A binder for this site had to solve a mixed chemical problem: greasy helical side chains sat among arginines and lysines, and a separate, strongly acidic stretch carried two tryptophans. Nonpolar surface needed covering without leaving the neighbouring charges stranded. The target was a double-stranded DNA-binding domain containing protein from Trichomonas vaginalis, and the binder was a 79-residue helical miniprotein. All structures and binding effects described here were predicted by computer, and none was measured in a laboratory.

Target sequence: MNSQQQQQKAQEEKAKQMEEQRKAMLDKILSTEAKERLGRISLVKPEKSRLVEDLCLQMAQQNNLGAQISDAQLMEILNKVSASEQTHEVKIKHHGKADEAWDDDDEGW

Starting binder: NALFNFLKYLYLDAKDSGKLTPELERALRAVRRAARRAGGDASDPEVRRLLRRAQRLQRRNFPGDPDLEEAIEAFYAAQ

Co-folded model of the target and the binder:
């Protein structure tokens, strides 16, 4: 096994260990309700979910002892991230979307 | 599959919030049945019709909810 292959394997093992540590930390710092909310958001907006996870981990690194991140605190973080994303995305999505909402006799939207 | 993930989001959001009425649950289950028959094809006419109805019921239970509106927008942007 050459030196380059050993370095690649060691980097992969370190990355795997860091991901496991990340998951363990998130499990400890989020309340049950916060974990449920983040889990369902990850189904539809995985990039937003990842960004919010990073922010939660950053808050935990500041040594906030004893308190899990509550569902209310998670919602505040999500709203701040959503405001940034909405400003960026709005201009691209006007291709006929409003027209579809008004063509449906079922009053769908 | 984005359609099944979106349906799961709607179901869990309503259930975890205590707002999963029998009417909404029936509507979401109808979309899931149609989606299974269509092989997950979100463009299927029956799936689209049933999904629009379920979304209207969801919005009624979550009026003005920005997280719900973002999820709806994200789903249709992915189509």
């Amino acid at each position: 096994m050459n030196s380059q292959q050993q370095q690649q394997k060691a980097q992969e093992e370190k990355a795997k260990q860091m991901e496991e540590q990340r998951k363990a930390m998130l499990d400890k710092i989020l309340s049950t309700e916060a974990k449920e909310r983040l889990g369902r958001i990850s189904l539809v907006k995985p990039e937003k979910s990842r960004l919010v996870e990073d922010l939660c981990l950053q808050m935990a690194q500041q040594n906030n002892l004893g308190a899990q991140i509550s569902d209310a605190q998670l919602m505040e973080i999500l709203n701040k991230v959503s405001a940034s994303e909405q400003t960026h995305e709005v201009k691209i999505k006007h291709h006929g979307k409003a027209d579809e909402a008004w063509d449906d006799d079922d009053e769908g939207w | 599959n984005a359609l099944f993930n979106f349906l799961k989001y709607l179901y869990l959001d309503a259930k975890d919030s205590g707002k999963l009425t029998p009417e909404l649950e029936r509507a979401l289950r109808a979309v899931r049945r149609a989606a299974r028959r269509a092989g997950g094809d979100a463009s299927d006419p029956e799936v689209r019709r049933l999904l629009r109805r379920a979304q209207r019921l969801q919005r009624r239970n979550f009026p003005g909810d920005p997280d719900l509106e973002e999820a709806i927008e994200a789903f249709y942007a992915a189509q």

At the start, the binder's helix 1 lay against target R40, I41, L43 and V44, while its helix 4 formed salt bridges with target R37, K45 and K48. Each mutant was built on the best design so far and compared with it. Swaps always refer to binder residues.

The first mutant combined K8V and Y76L. K8, in helix 1, had rested against target L43, while Y76, in helix 4, had no consistent contact. Predicted affinity fell sharply, and the binder could not be placed reliably. Valine may have been too short or too poor a helix former, but the loss of the tyrosine could also have mattered.

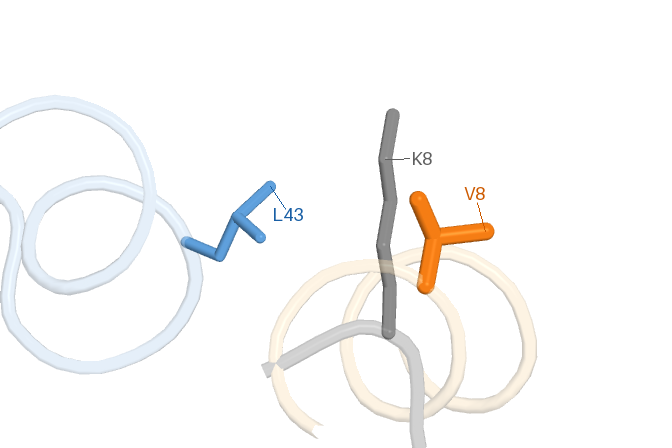
K8V near target L43, with the old side chain in gray, the new one in orange and the target in blue. These views use one predicted model apiece and draw its polar contacts as dashes; the text goes by what most predictions agree on, which may be fewer bonds.

F6M changed a helix 1 residue that only grazed target V44. The predicted consequence was greatly weakened binding, with no dependable binding geometry. So faint a contact hardly explained this; the rigid ring may have supported the binder's own packing in a way flexible methionine could not.

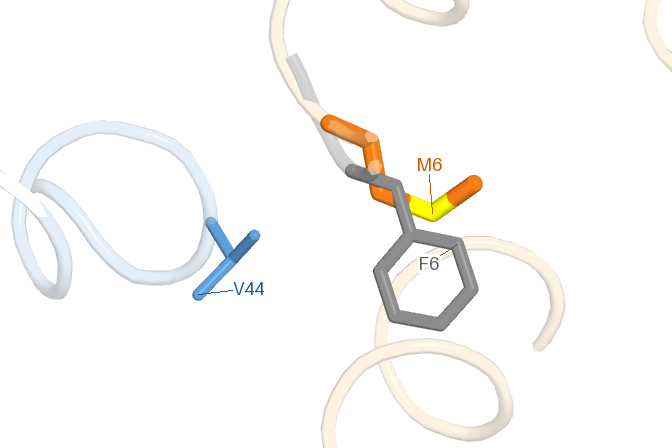
F6M beside target V44.

V31L altered a helix 2 position with no lasting target contact. In the model, the result was a gain in binding over the starting design. Leucine also stayed off the target, but neighbouring R32 gained a salt bridge to target D106. The effect was probably indirect, with the larger, more helix-friendly residue settling helix 2. V31L was carried forward.

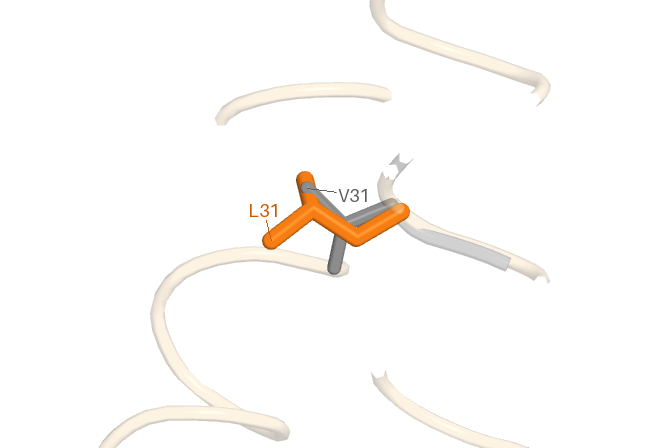
V31L, with no target residue close enough to be drawn.

F4S and D13E came together in helix 1. F4 had no regular partner, whereas D13 lay against target R40 and formed a salt bridge with it. The binder's predicted hold became far weaker, and its position was uncertain. The contacts did not explain why, since glutamate kept the negative charge, and neither swap could be blamed alone.

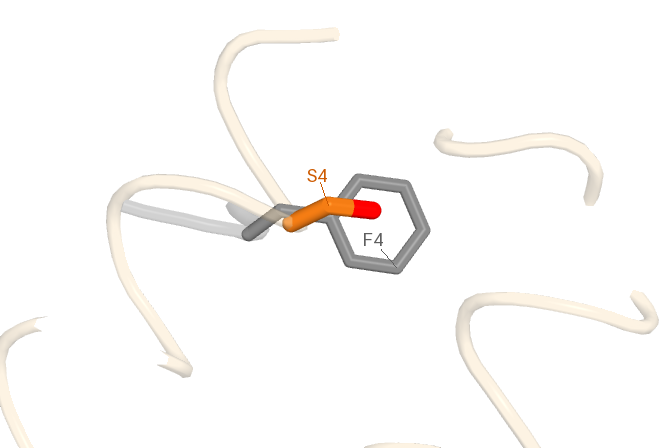
F4S, with no target residue within drawing range.

E25D and L28K both lay in helix 2, where E25 brushed target W109 and L28 packed against it. Swapping them in gave a much weaker predicted binder with no well-defined placement. Putting a charge where leucine had covered the indole ring was a plausible cost, although the shorter acid may have contributed.

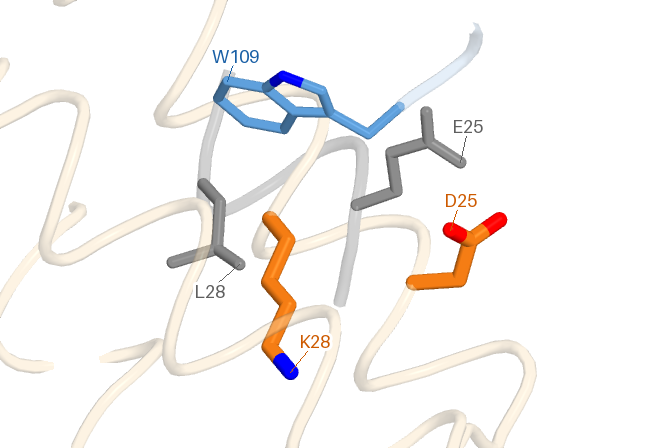
L28K and E25D around target W109.

D16P was paired with E25R. D16, in helix 1, bridged to target R40 while pressing against the like-charged target E36; E25 skimmed target W109. The computed verdict was severely reduced binding, and no credible complex emerged. Proline removed the charge and the backbone NH that a helix uses for hydrogen bonding, making it a likely suspect.

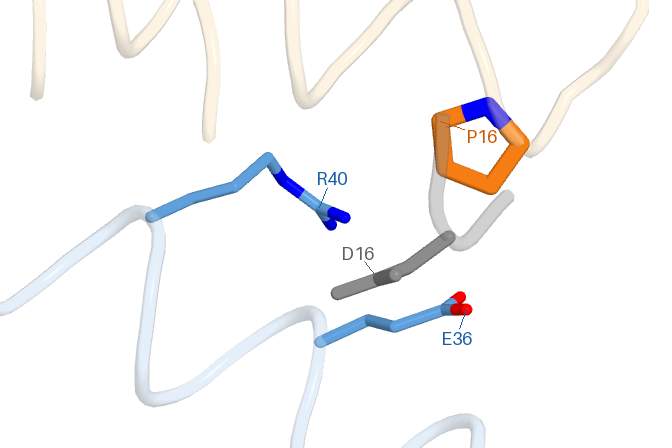
D16P next to target E36 and R40.

Another mutant joined E25N, at the edge of target W109, with E70G, which replaced helix 4's salt-bridge partner for target K48. Predicted affinity dropped steeply, leaving the arrangement of the complex unresolved. Glycine could not pair with the lysine and may also have loosened the helix.

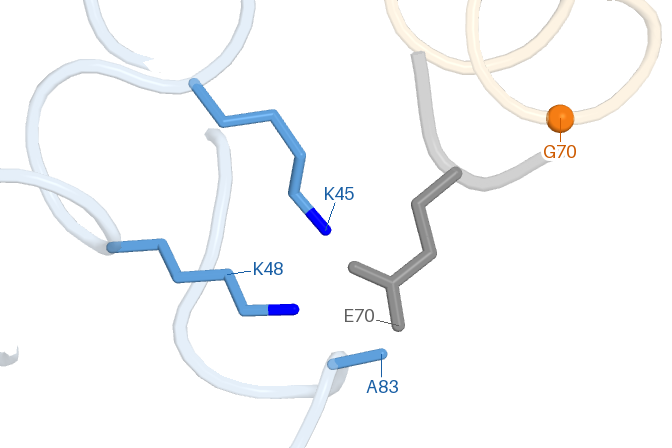
E70G near target K45, K48 and A83.

R33L and E70F replaced two charges with nonpolar groups. R33, in helix 2, had only just reached target E107, and E70 had paired with target K48. The modelled consequence was much weaker binding, without a trustworthy orientation. Losing E70 with both a tiny and a bulky replacement suggested that its charge mattered, though each had a companion swap.

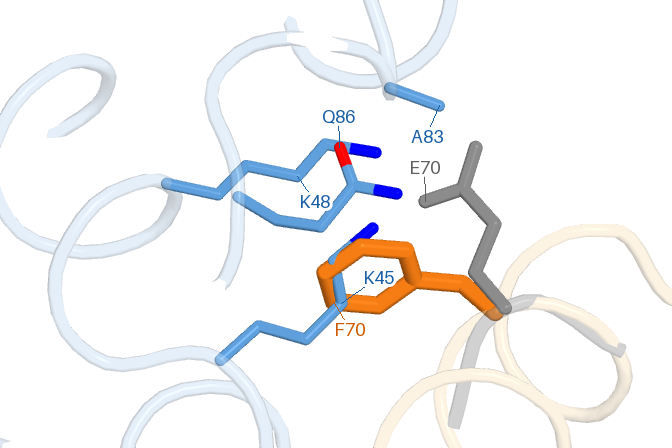
E70F among target K45, K48, A83 and Q86.

Y11I and A74Y touched different parts of the site. Y11, in helix 1, had leaned on target W102 and W109, and A74, in helix 4, on target K45. Computed binding showed a large loss relative to the best design so far, with no settled fit. Isoleucine gave up a broad aromatic face, and tyrosine may have crowded a space suited to alanine.

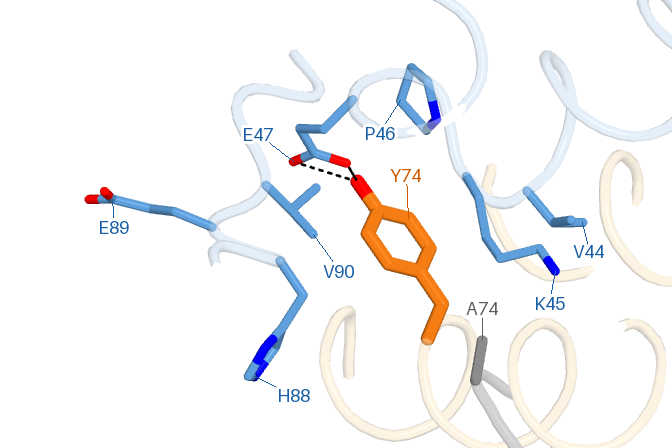
A74Y with target V44, K45, P46, E47, H88, E89 and V90.

N5Y accompanied R29F. N5, in helix 1, had contacted target L43; R29, in helix 2, lay on target W109 and hydrogen bonded to the backbone of target D106 and W109. The predicted hold was far weaker, and the model found no convincing way to seat the binder. Phenylalanine could not supply arginine's hydrogen bonds, and tyrosine may have been too large at position 5.

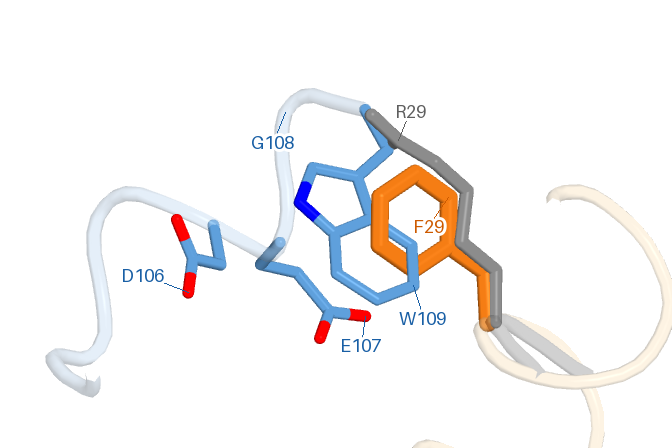
R29F alongside target D106, E107, G108 and W109.

D16S and R32K were tried together. D16 had bridged to target R40 beside target E36. R32, in helix 2, had packed against target W102, D106 and W109, holding D106 by a salt bridge and a backbone hydrogen bond. With both swapped in, the design was predicted to bind much more weakly. The binder shifted: S16 hydrogen bonded to target R40, K32 retained only target W102, and K8 and R29 lost their packing on target W102 and W109, respectively. Lysine apparently could not match the flat, multiply bonding guanidinium group, although the lost acid may have shared the blame.

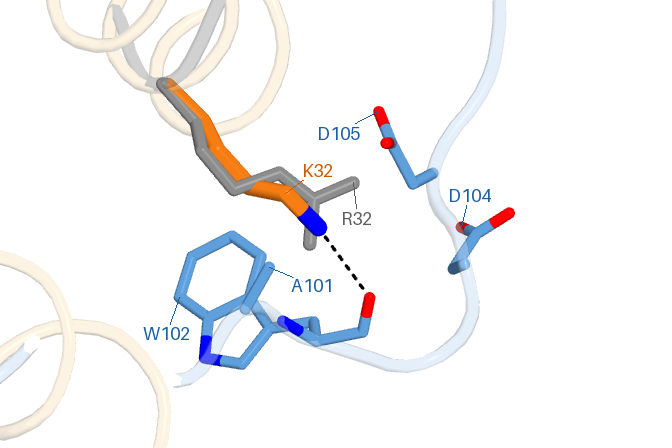
R32K near target A101, W102, D104 and D105.

D13S and R36V each removed a salt bridge, from D13 to target R40 and from R36, in helix 2, to target D104. The predicted verdict was reduced binding. In the shifted complex, S13 scarcely reached target R40, V36 had no stable partner, and R32 lost both polar links to target D106. The shorter, neutral side chains probably anchored the binder less well.

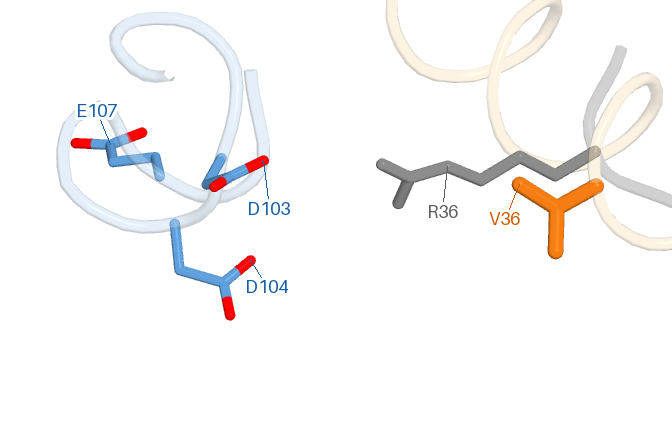
R36V facing target D103, D104 and E107.

L12I was combined with E25L. L12, in helix 1, had lain along target R40, and E25 had lightly touched target W109. Predicted affinity went down a long way, and the binder's location became unclear. Isoleucine branches closer to the backbone and may have fitted the arginine poorly, but its effect could not be separated from that of E25L.

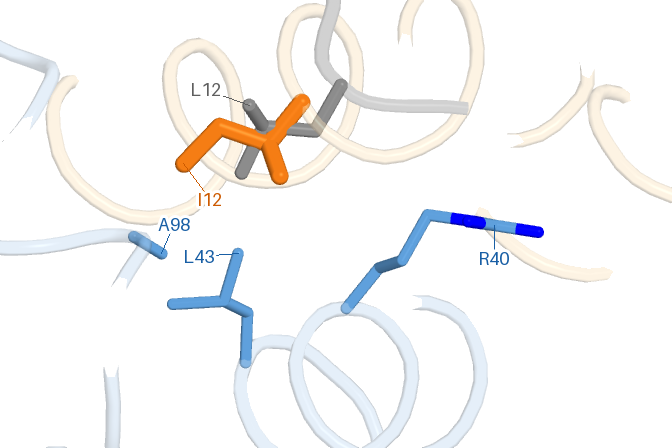
L12I with target R40, L43 and A98.

N5L and K8F made helix 1 greasier. Both original residues had touched target L43, and K8 also met target W102. The expected consequence was greatly weakened binding, with no reliable docked structure. Nearby nonpolar target residues were evidently not enough; shape or the loss of polar groups may have counted for more.

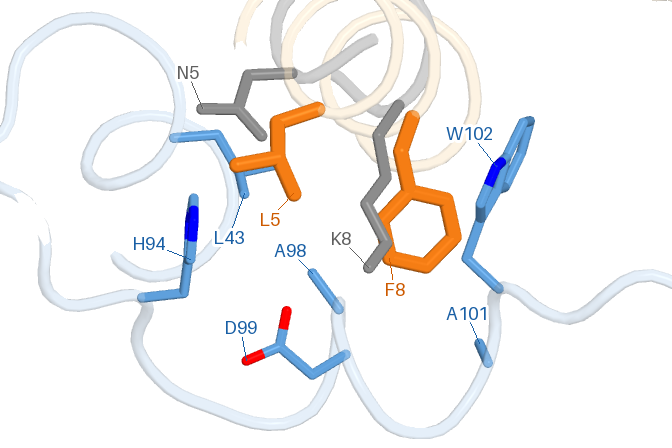
K8F and N5L near target L43, H94, A98, D99, A101 and W102.

N5M came with P66H. N5 had sat against target L43, while P66, in helix 4, made glancing contact with target N79. Modelled binding fell far below that of the best design so far, and the fit was undetermined. Another failure with a larger, less polar residue hinted that asparagine suited position 5, though removing proline could have disturbed helix 4.

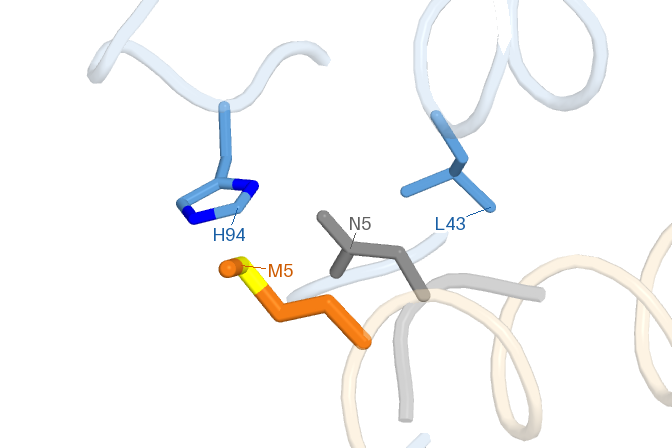
N5M beside target L43 and H94.

N1S, in the N-terminal loop, was paired with F4S. Neither original residue had a persistent target contact. The binder's predicted hold was stronger. S1 brushed target D99 and W102, S4 packed on W102, and N5 gained a hydrogen bond to the backbone of target L43, while K8 lost its contacts with target L43 and W102. Smaller side chains may have let this end of the binder nestle closer. F4S had fared badly alongside D13E, so its effect seemed to depend on context. Both serines were kept.

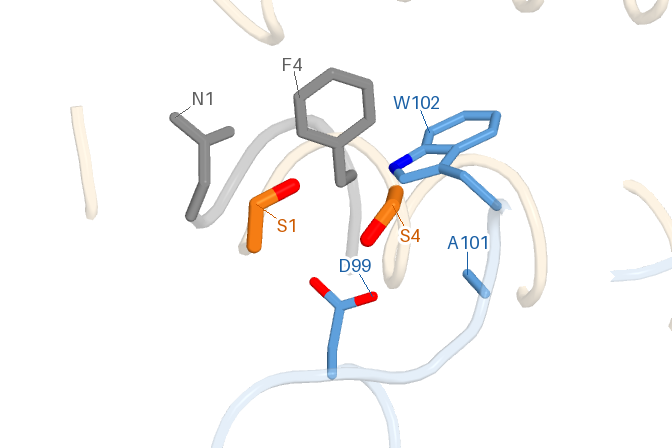
N1S and F4S near target D99, A101 and W102.

S1Y changed the serine that lightly met target D99 and W102. Swapping it in produced a far weaker predicted binder that could not be positioned with any certainty. A large ring probably did not fit at this terminus, despite the nearby tryptophan.

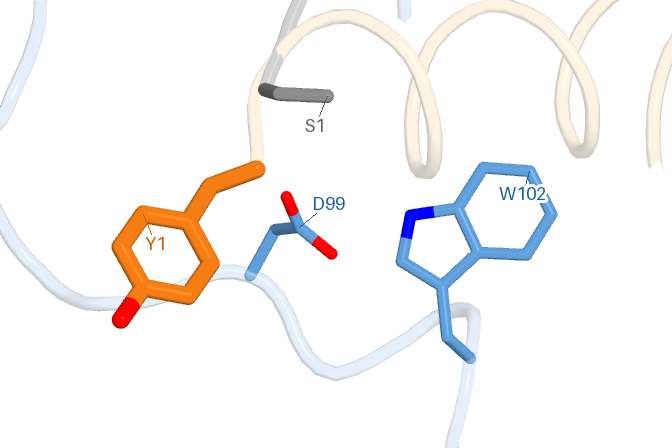
S1Y next to target D99 and W102.

D13E was then combined with E25H. D13 had packed on and bridged to target R40, while E25 by now had no steady contact. The computed verdict was improved binding, and both swaps were kept. The binder shifted, with E13 packing on target R40 without the salt bridge, H25 hydrogen bonding to the backbone of target W109, and Y9 gaining contact with target I41. Meanwhile L28 left target W109, and R29 and R32 lost their hydrogen bonds to the backbone of target D106. Histidine's new bond may have helped, but neither swap was isolated. D13E and F4S now coexisted, so their earlier failure was not a general incompatibility.

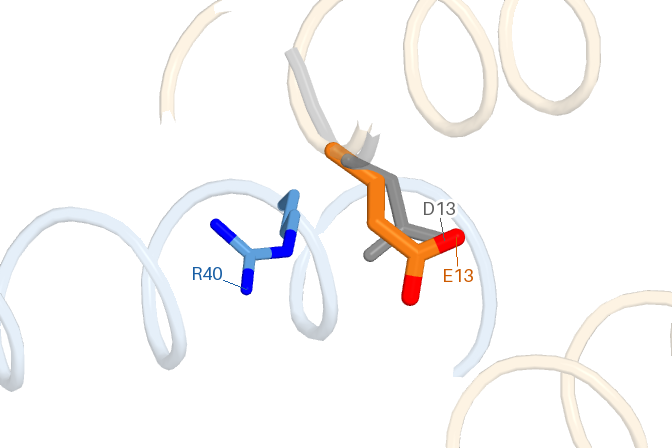
D13E against target R40.

The best design overall carried N1S, F4S, D13E, E25H and V31L. It was predicted to bind far better than the start, with a confidently modelled interface.

Final binder: SALSNFLKYLYLEAKDSGKLTPELHRALRALRRAARRAGGDASDPEVRRLLRRAQRLQRRNFPGDPDLEEAIEAFYAAQ

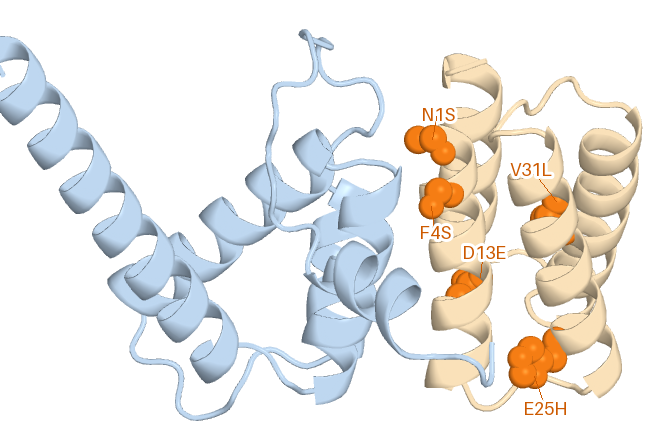
The final complex, with the target in pale blue, the binder in pale orange and the changed side chains as orange spheres.

The predictions favored a binder that covered both the target's basic helical face and its tryptophans. On the helical face, binder Y9, L12, E13 and A71 supplied packing across target R40, I41 and V44, and the small amide of N5 bonded to the backbone of target L43. Acids at binder positions 16, 67 and 70 paired with target R40, R37 and K48, respectively. Around target W102 and W109, the preferred binder residues were a small S4, nonpolar L7, aromatic Y11 and arginines at 29 and 32, with H25 and R29 bonding to the backbone of W109. Away from the interface, leucine was favored over valine at 31.

The clearest things to avoid, each tested alone, were tyrosine at binder position 1 and methionine in place of F6. Paired swaps argued more tentatively against removing the acids at 16 and 70, replacing the arginines at 29 and 32, and putting larger hydrophobic groups at 5 or 74. Overall, the models favored close fit and well-placed polar groups over added greasy bulk.